# Designing an antibody Fv against the KH-like domain of GTPase Der

The target is the KH-like domain of GTPase Der from Acinetobacter baumannii: LKVSPAKLTQILNDATDQHQPPTVQGRRIKMRYAHMGGQNPPTIVIHGNKVDKTPADYRRYLENVFRKVYKLEGTPVKIEFKTSE

The starting Fv, with heavy and light chains each numbered sequentially: VH: EVQLVQSGAEVKKPGASVKVSCKASGYTFTDYQMHWVRQAPGQGLEWIGGIYPNDGDTIYRRKFQGRVTMTADTSTSTVYMELSSLRSEDTAVYYCARGEGGGSHYWGQGTLVTVSS VL: DVQVTQSPSSLSASVGDRVTITCRSSQSFSSTIGIDDLSWYLHKPGKAPQLLIYEADNRASGVPDRFSGSGSGTDFTLTISSLQPEDFATYYCMQYLKNRPTFGQGTKVEIK

Predicted complex (target, then binder):
């Protein structure tokens, strides 16, 4: 599975618009963009501010979104977070 | 096994405050949001607010903003909900429920709070 | 706040009947991400609410097959295919948009 960063980021933006990430120390976790990281398993790398603080339930929400959109039911989808700066 | 055990029933006068606890066990406490939901006699379920225990981030229903405070103690895996300036209409059973995105499978047993003069 | 409206407010039915309860959200879930975070609960006096359906159409663990959920966007339905005596309860839908869940006002199901 290969998906462009633009398409992944569009899906990410739609997901975070429907259900915002929580705050950490009074600041909203910001998920700025996404790209593919690996293929076995399919891995999506999400860059942003404080994204490494994302709670497990929100991570599962994003995994489910990407799994559903790309029809990967029954396939593990891995999310990796990379905090900017 | 996931369990949510709440504190016992409370009787309060109008204008007082009440603090209800919810002790969690059987899972990683900081991985999940905790919600508080109440039901007044003859009424439906009403969401009050939620807290992420990992950093204490809270979101309250607007009608409770300014009267509710939720906190978490990670050392005891316990969340608290404090409701101030109590009125008779705050008489209700209060539940904690673990947030799981798409629904709450785990609920506390409920805590009856009675506000009467 | 997102408003959620259930219909009907109450109903009476016999054991074996098919029961349908509807729920409408004032805001739509996204069609592009394919997850409608709407759930259904059963609630009996003196007991904690019990999750029946999550994400619109997934049955929670241990919930009998007679319970099913459907719908997307703004309109959702809970169906009980063959009402049983233990299904006498009040049913709630709950939407979860914008980090602020909202329950419907409830539907009381009474067995004749």
């Amino acid at each position: 599975l290969k998906v462009s960063p633009a398409k992944l980021t569009q899906i990410l933006n739609d997901a975070t618009d429907q259900h915002q990430p929580p705050t950490v120390q009074g600041r909203r976790i910001k998920m700025r963009y996404a790209h593919m990281g690996g293929q076995n398993p399919p891995t999506i790398v999400i860059h942003g501010n404080k994204v490494d603080k994302t709670p497990a339930d929100y991570r599962r929400y994003l995994e489910n979104v990407f799994r559903k959109v790309y029809k990967l039911e029954g396939t593990p989808v891995k999310i990796e977070f990379k905090t900017s700066e | 096994e996931v369990q949510l055990v709440q504190s016992g029933a409370e009787v309060k006068k109008p204008g007082a405050s009440v603090k209800v606890s919810c002790k969690a066990s059987g899972y990683t406490f900081t991985d999940y949001q905790m919600h508080w939901v109440r039901q007044a006699p003859g009424q439906g379920l009403e969401w009050i607010g939620g807290i992420y225990p990992n950093d204490g981030d809270t979101i309250y229903r607007r009608k409770f903003q300014g009267r509710v405070t939720m906190t978490a103690d990670t050392s005891t895996s316990t969340v608290y909900m404090e409701l101030s300036s109590l009125r008779s209409e705050d008489t209700a059973v209060y539940y904690c429920a673990r947030g799981e995105g798409g629904g709450s499978h785990y609920w506390g047993q409920g805590t009856l709070v009675t506000v009467s003069s | 706040d997102v408003q959620v409206t259930q219909s009907p407010s109450s109903l009476s039915a016999s054991v074996g009947d098919r029961v349908t309860i509807t729920c409408r959200s004032s805001q739509s879930f996204s069609s592009t991400i394919g997850i409608d975070d709407l759930s259904w609960y059963l609630h009996k006096p003196g007991k904690a609410p019990q999750l029946l359906i999550y994400e619109a159409d997934n049955r929670a663990s241990g919930v009998p097959d007679r319970f099913s959920g459907s719908g997307s966007g703004t309109d959702f339905t809970l169906t009980i295919s063959s009402l049983q005596p233990e299904d006498f309860a009040t049913y709630y839908c709950m939407q979860y948009l914008k980090n602020r869940p909202t329950f419907g006002q409830g539907t009381k199901v009474e067995i004749k």

All structures and binding outcomes here are computed, not measured.

## Step 1

The variant with heavy p.Gln33Arg, heavy p.Asp55Ile and light p.Thr32Ser is modelled as a greatly improved binder and becomes the parent. Heavy Asp55 hydrogen-bonds to the target Gln25 backbone, whereas isoleucine rests against target Pro22, Val24 and Pro55, a nonpolar patch that plausibly suits it better. Heavy Arg33 keeps a backbone hydrogen bond to target Asp57, and light Ser32 still bonds to target Asp14. No swap can be credited alone.

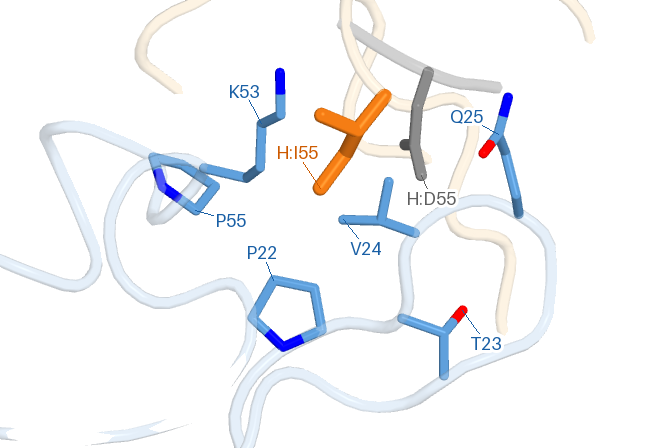
Heavy p.Asp55Ile, old side chain in gray and new in orange, with target Pro22, Val24, Gln25 and Pro55 in blue. The close-ups each come from a single predicted structure, whose polar contacts are dashed; the discussion ignores those that don't recur across predictions.

## Step 2

Applied to the parent, light p.Ser32Gln and p.Asp37Gln are predicted to be neutral for binding, and are not kept. Hydrogen bonds to target Asp14 and His19 give way to packing against target Asp14 and Tyr61. Light Asn99 gains a bond to target His19, perhaps compensating.

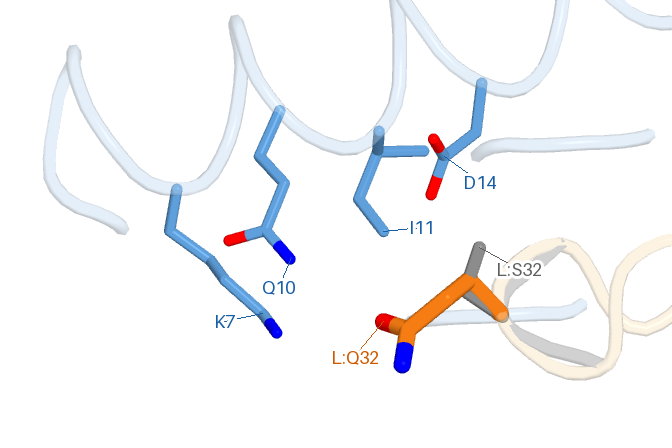
Light p.Ser32Gln beside target Gln10, Ile11 and Asp14.

## Step 3

According to the model, combining heavy p.Asp57Asn, p.Glu100Asp and p.Gly101Tyr likely diminishes binding, so the parent stays. Heavy Tyr101 reaches target His19, Asp57, Tyr58 and Tyr61, where glycine has no steady contact. However, heavy Asn57 loses its packing and backbone bond with target Thr23, heavy Arg33 lets go of target Asp57, and heavy Asp100 only grazes the surface. The losses may outweigh the gain.

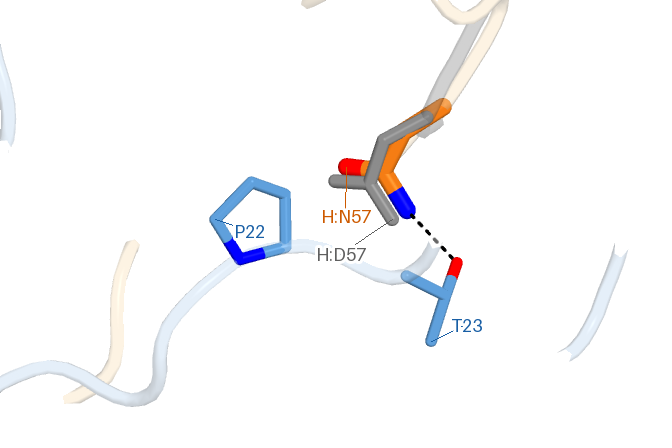
Heavy p.Asp57Asn beside target Pro22 and Thr23.

## Step 4

With heavy p.Ile55Ser and light p.Phe29Gln, the Fv is expected to bind more loosely, and the parent stands. Serine bonds to the target Thr23 backbone but leaves target Pro22 and Pro55. Light Gln29 adds a hydrogen bond to target Gln18 as light Ile35 loses its own. The polar contacts seem a poor trade for nonpolar packing.

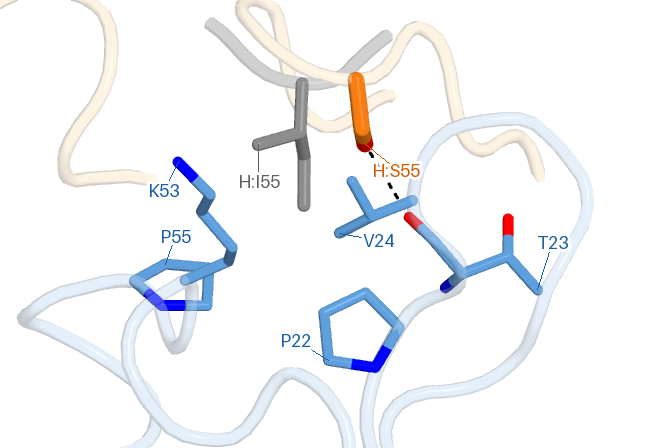
Heavy p.Ile55Ser with target Pro22, Thr23, Val24 and Pro55.

## Step 5

The predicted effect of heavy p.Gly99Leu and light p.Leu97Ser, judged against the parent, is a slight improvement, and both carry forward. Their own contacts do not explain it: heavy Leu99 has no steady partner on the target, and light Ser97 gives up packing against target Gln18. The benefit may be indirect, since light Asn99 gains hydrogen bonds to target His19.

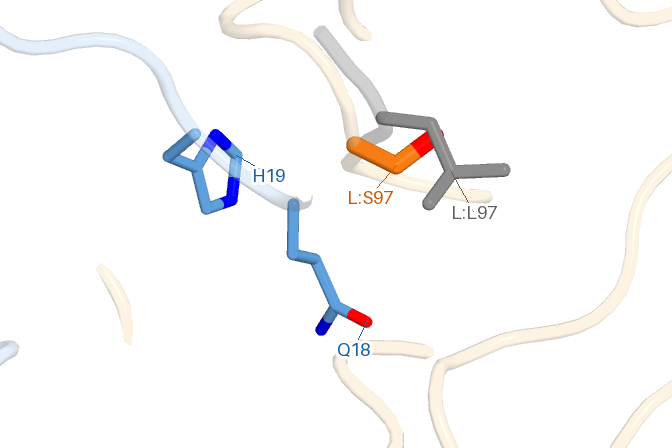
Light p.Leu97Ser near target Gln18 and His19.

## Step 6

The variant with light p.Lys98Gly and p.Asn99Ser is modelled as a compromised binder and is dropped. Light 98 loses its salt bridge and hydrogen bond to target Asp17, and light 99 its side-chain bond to target His19. Backbone bonds to target Gln18 and His19 persist at these positions, suggesting that the side chains themselves contribute.

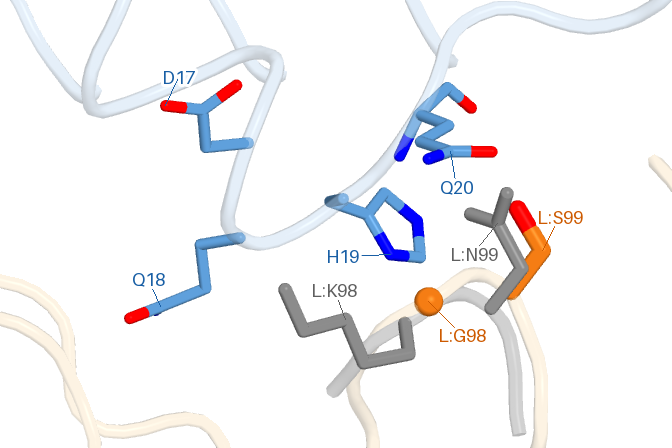
Light p.Lys98Gly and p.Asn99Ser along target Asp17 to Gln20.

## Step 7

Applied to the parent, heavy p.Ile55Asp and p.Glu100Asp are predicted to be highly detrimental to binding, and neither is kept. In the parent, these positions touch target Pro22, Val24 and Asp57; the variant cannot be placed reliably. A carboxylate facing the nonpolar patch is one possible cause.

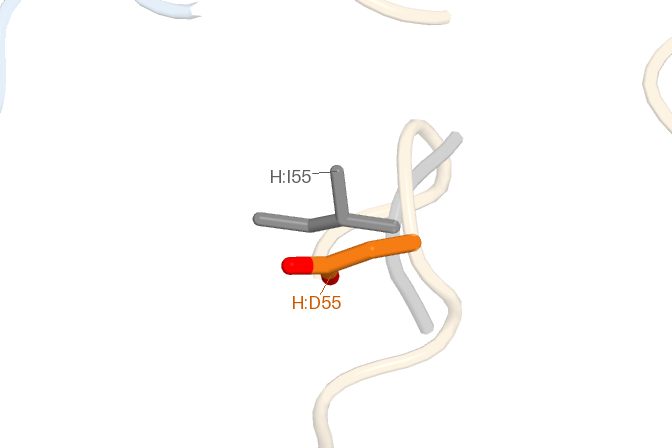
Heavy p.Ile55Asp, with the parent overlaid on the new pose and no target residue near enough to draw.

## Step 8

According to the model, heavy p.Tyr52Arg with light p.Gly34Asp likely diminishes binding sharply, leaving the parent unchanged. Heavy Tyr52 lies against target Pro22 and Pro55 and hydrogen-bonds to target Asp57, while light Gly34 only brushes target Lys68. Arginine may replace the ring poorly, but the variant has no dependable structure to confirm this.

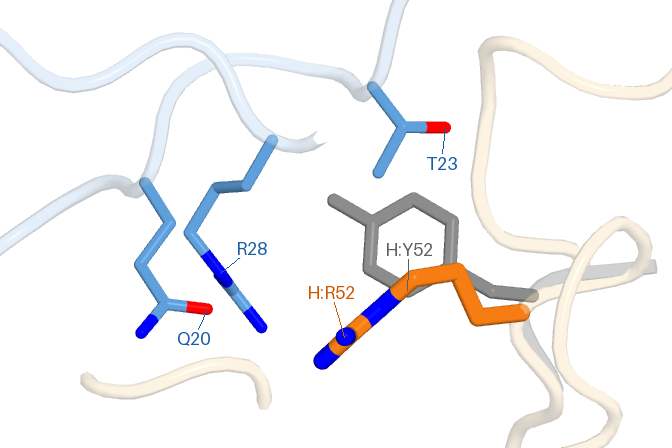
Heavy p.Tyr52Arg near target Gln20, Thr23 and Arg28, with the parent overlaid on the new pose.

## Step 9

With light p.Ser32Glu and p.Ile35Ser, the Fv is expected to bind far more loosely, and both are discarded. Its placement is uncertain. Judging from the parent, glutamate could be repelled by target Asp14, and serine is probably too small to replace isoleucine against target Asn64, Val65 and Lys68.

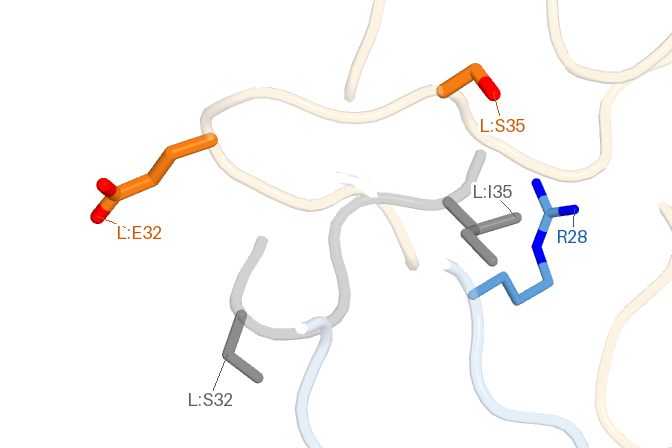
Light p.Ile35Ser and p.Ser32Glu with target Arg28, the parent overlaid on the new pose.

## Step 10

The computed effect of heavy p.Asp31Tyr with light p.Ser30Leu and p.Ile33Tyr is a large reduction in binding, so the parent stays. The Fv sits differently. Heavy 31 moves from target Ala56 and Asp57 to the Pro22 patch, light 30 loses its bond to target Gln18, and light 33 shifts to target Lys7, Gln10, Ile11 and Val69. The bulkier set may not fit the original arrangement.

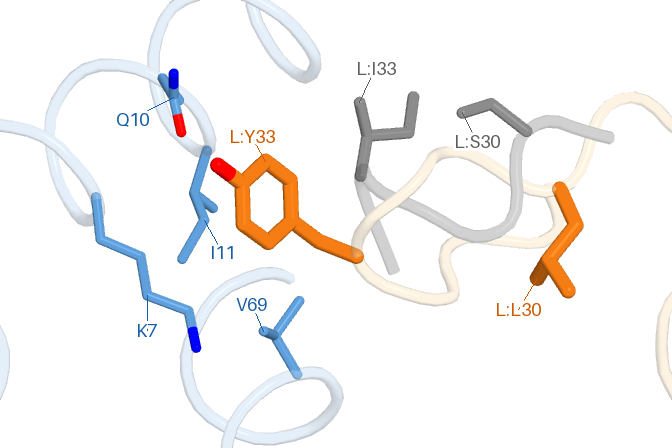
Light p.Ile33Tyr and p.Ser30Leu with target Lys7, Gln10, Ile11 and Val69, the parent overlaid on the new pose.

## Step 11

The variant with heavy p.Ile55Leu, light p.Ser30Asn and light p.Ile33Phe is modelled as equivalent to the parent, which remains. Leucine still covers target Pro22, and phenylalanine meets the same target residues as isoleucine: Asp14, Ala15, Gln18 and Val65. Light Asn30 exchanges a bond to target Gln18 for contact with target Asp14. Both hydrophobic positions appear to tolerate another nonpolar shape.

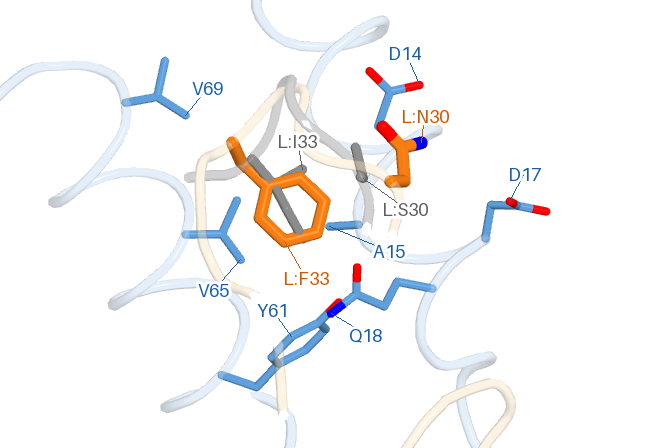
Light p.Ile33Phe and p.Ser30Asn with target Asp14, Ala15, Gln18 and Val65.

## Step 12

Applied to the parent, heavy p.Arg33Gln, p.Ile55Asp and p.His105Phe are predicted to be strongly detrimental, and are dropped. No trustworthy pose emerges. Heavy His105 has no steady target contact, so suspicion falls on the reversions at heavy 33 and 55, which face target Asp57 and the Pro22 patch.

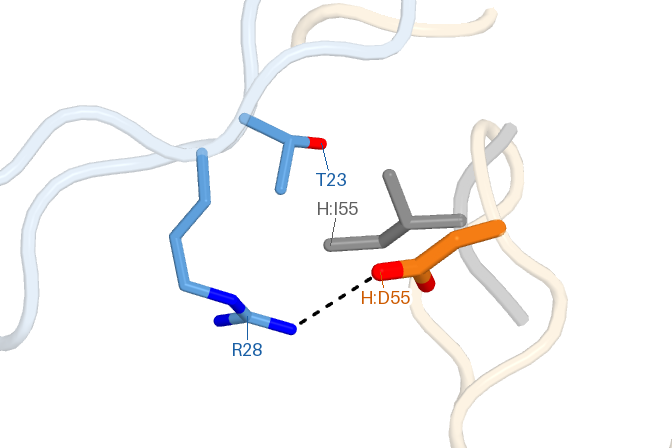
Heavy p.Ile55Asp near target Thr23 and Arg28, with the parent overlaid on the new pose.

## Step 13

According to the model, heavy p.Arg33Gln with light p.Ser32Thr likely weakens binding greatly, and the parent stands. Glutamine keeps the backbone bond to target Asp57 but removes a positive charge that may complement this acid. Threonine touches target Asp14 without serine's hydrogen bond, and light Tyr96 and Asn99 lose backbone bonds to target His19. Either swap could be responsible.

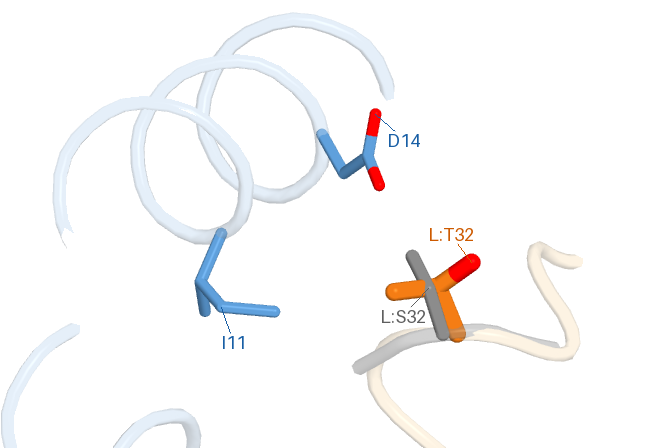
Light p.Ser32Thr beside target Ile11 and Asp14.

## Step 14

With heavy p.Tyr32Ser and p.Gly101Tyr, the Fv is expected to bind more tightly and becomes the parent. Heavy Tyr101 settles against target His19, Asp57, Tyr58 and Tyr61, a largely aromatic surface that glycine leaves unused. Heavy 32 releases target Arg60, which forms a salt bridge with heavy Asp31. The same tyrosine appears in the unfavorable step 3, so the accompanying swaps seem to matter.

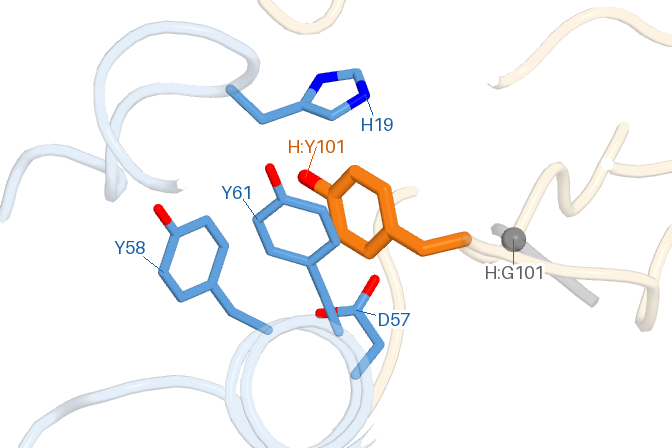
Heavy p.Gly101Tyr among target His19, Asp57, Tyr58 and Tyr61.

## Step 15

The predicted effect of heavy p.Tyr101Leu with light p.Ile35Val and p.Tyr96Leu is neutral, and the parent is retained. Each leucine keeps its tyrosine's partners, including target His19, suggesting that bulk matters more than a ring. Light Val35 holds target Val65 but no longer reaches target Asn64 or Lys68; a new salt bridge from light Glu55 to that lysine may compensate.

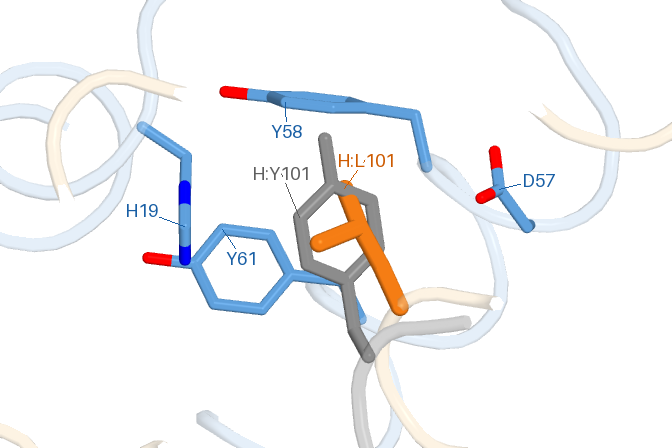
Heavy p.Tyr101Leu among target His19, Asp57, Tyr58 and Tyr61.

## Step 16

The variant with heavy p.Tyr52Ser, light p.Tyr96Lys and light p.Ser97Leu is modelled as a severely compromised binder and is discarded. Heavy Ser52 loses target Pro22 and Asp57 and scarcely reaches target Pro55, while heavy Tyr101 slips off target Asp57 and Tyr58. Light Lys96 keeps target His19 and light Leu97 regains target Gln18, so losing heavy Tyr52 is the likeliest cause.

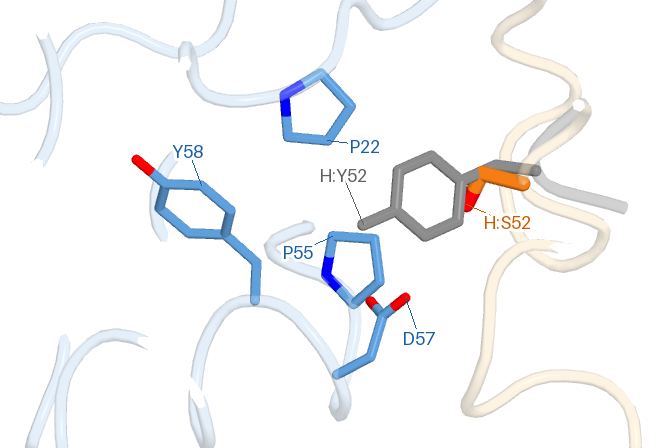
Heavy p.Tyr52Ser with target Pro22, Pro55, Asp57 and Tyr58.

## Step 17

Applied to the parent, light p.Ile35Phe and p.Lys98His are predicted to be neutral, and are not adopted. Phenylalanine adds contact with target Tyr61 but loses the backbone bond to target Gln18. Histidine trades the salt bridge with target Asp17 for a hydrogen bond to target Gln20. Gains and losses appear to balance.

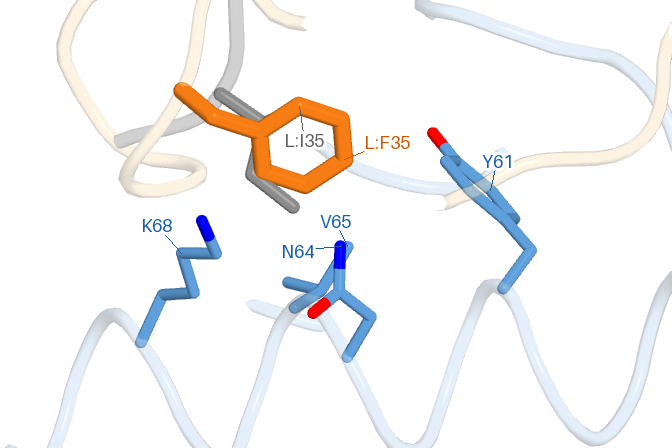
Light p.Ile35Phe against target Tyr61, Asn64, Val65 and Lys68.

## Step 18

According to the model, heavy p.Ile55Asp with light p.Ser32Thr likely diminishes binding greatly, so the parent stays. Aspartate leaves target Pro22 and Val24 for the backbone of target Gln25 and Gly26, and heavy Asp31 loses target Ala56, Asp57 and Arg60. Light Thr32 keeps the bond to target Asp14 here, which points toward heavy 55 without isolating it.

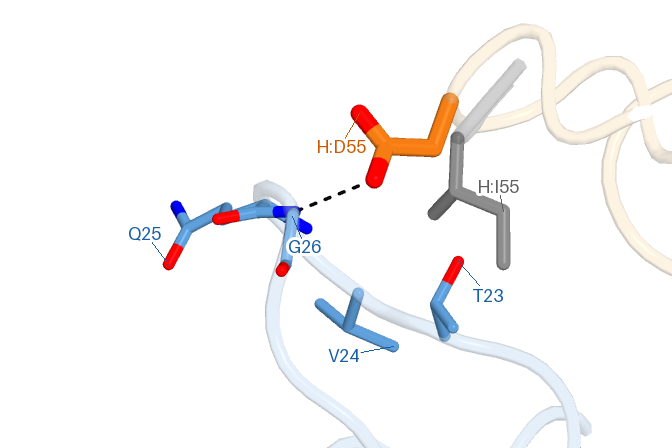
Heavy p.Ile55Asp along target Thr23 to Gly26, with the parent overlaid on the new pose.

## Step 19

With heavy p.Asp31Thr and p.Asp57Ser, the Fv is expected to bind more loosely, and neither swap is kept. Uncharged threonine cannot maintain the salt bridge with target Arg60. Serine preserves the hydrogen bonds to target Thr23 but no longer packs against it or target Pro22. Either loss could account for the decline.

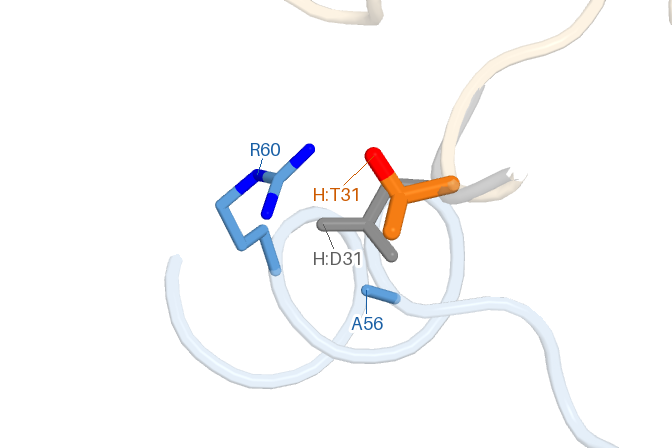
Heavy p.Asp31Thr beside target Ala56 and Arg60.

## The final design

The best design comes from step 14 and is predicted to bind far better than the start, with a confidently modelled interface. It carries heavy p.Tyr32Ser, p.Gln33Arg, p.Asp55Ile, p.Gly99Leu and p.Gly101Tyr, plus light p.Thr32Ser and p.Leu97Ser.

Its sequence: VH: EVQLVQSGAEVKKPGASVKVSCKASGYTFTDSRMHWVRQAPGQGLEWIGGIYPNIGDTIYRRKFQGRVTMTADTSTSTVYMELSSLRSEDTAVYYCARLEYGGSHYWGQGTLVTVSS VL: DVQVTQSPSSLSASVGDRVTITCRSSQSFSSSIGIDDLSWYLHKPGKAPQLLIYEADNRASGVPDRFSGSGSGTDFTLTISSLQPEDFATYYCMQYSKNRPTFGQGTKVEIK

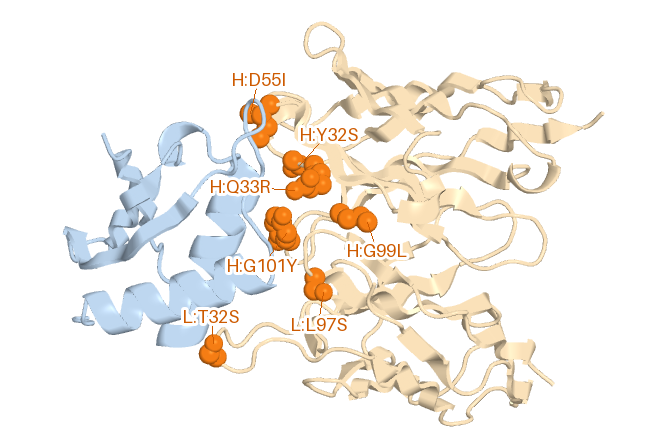
The final complex, with the target pale blue, the binder pale orange and side chains that differ from the start as orange spheres.

## What this target wants

Because every step combines swaps, single-position preferences are inferences. On the heavy chain, the predictions favor Tyr52 and an isoleucine or leucine at 55 over the target's Pro22, Val24 and Pro55 patch, and tyrosine or leucine at 101 against target His19, Tyr58 and Tyr61. They also favor heavy Asp31 opposite target Arg60, heavy Arg33 near target Asp57, and heavy Asp57 on target Thr23.

On the light chain, they favor nonpolar side chains at 33 and 35 around target Val65, and serine or glutamine at 32 beside target Asp14. Along target Asp17 to Gln20, they favor tyrosine or leucine at light 96, lysine or histidine at light 98, and light Asn99.

The predictions argue against aspartate or serine at heavy 55, replacing heavy Tyr52 or Arg33, and trimming light 98 and 99 together. They also disfavor pairing an acid at light 32 with a small polar residue at light 35, and enlarging heavy 31, light 30 and light 33 at once.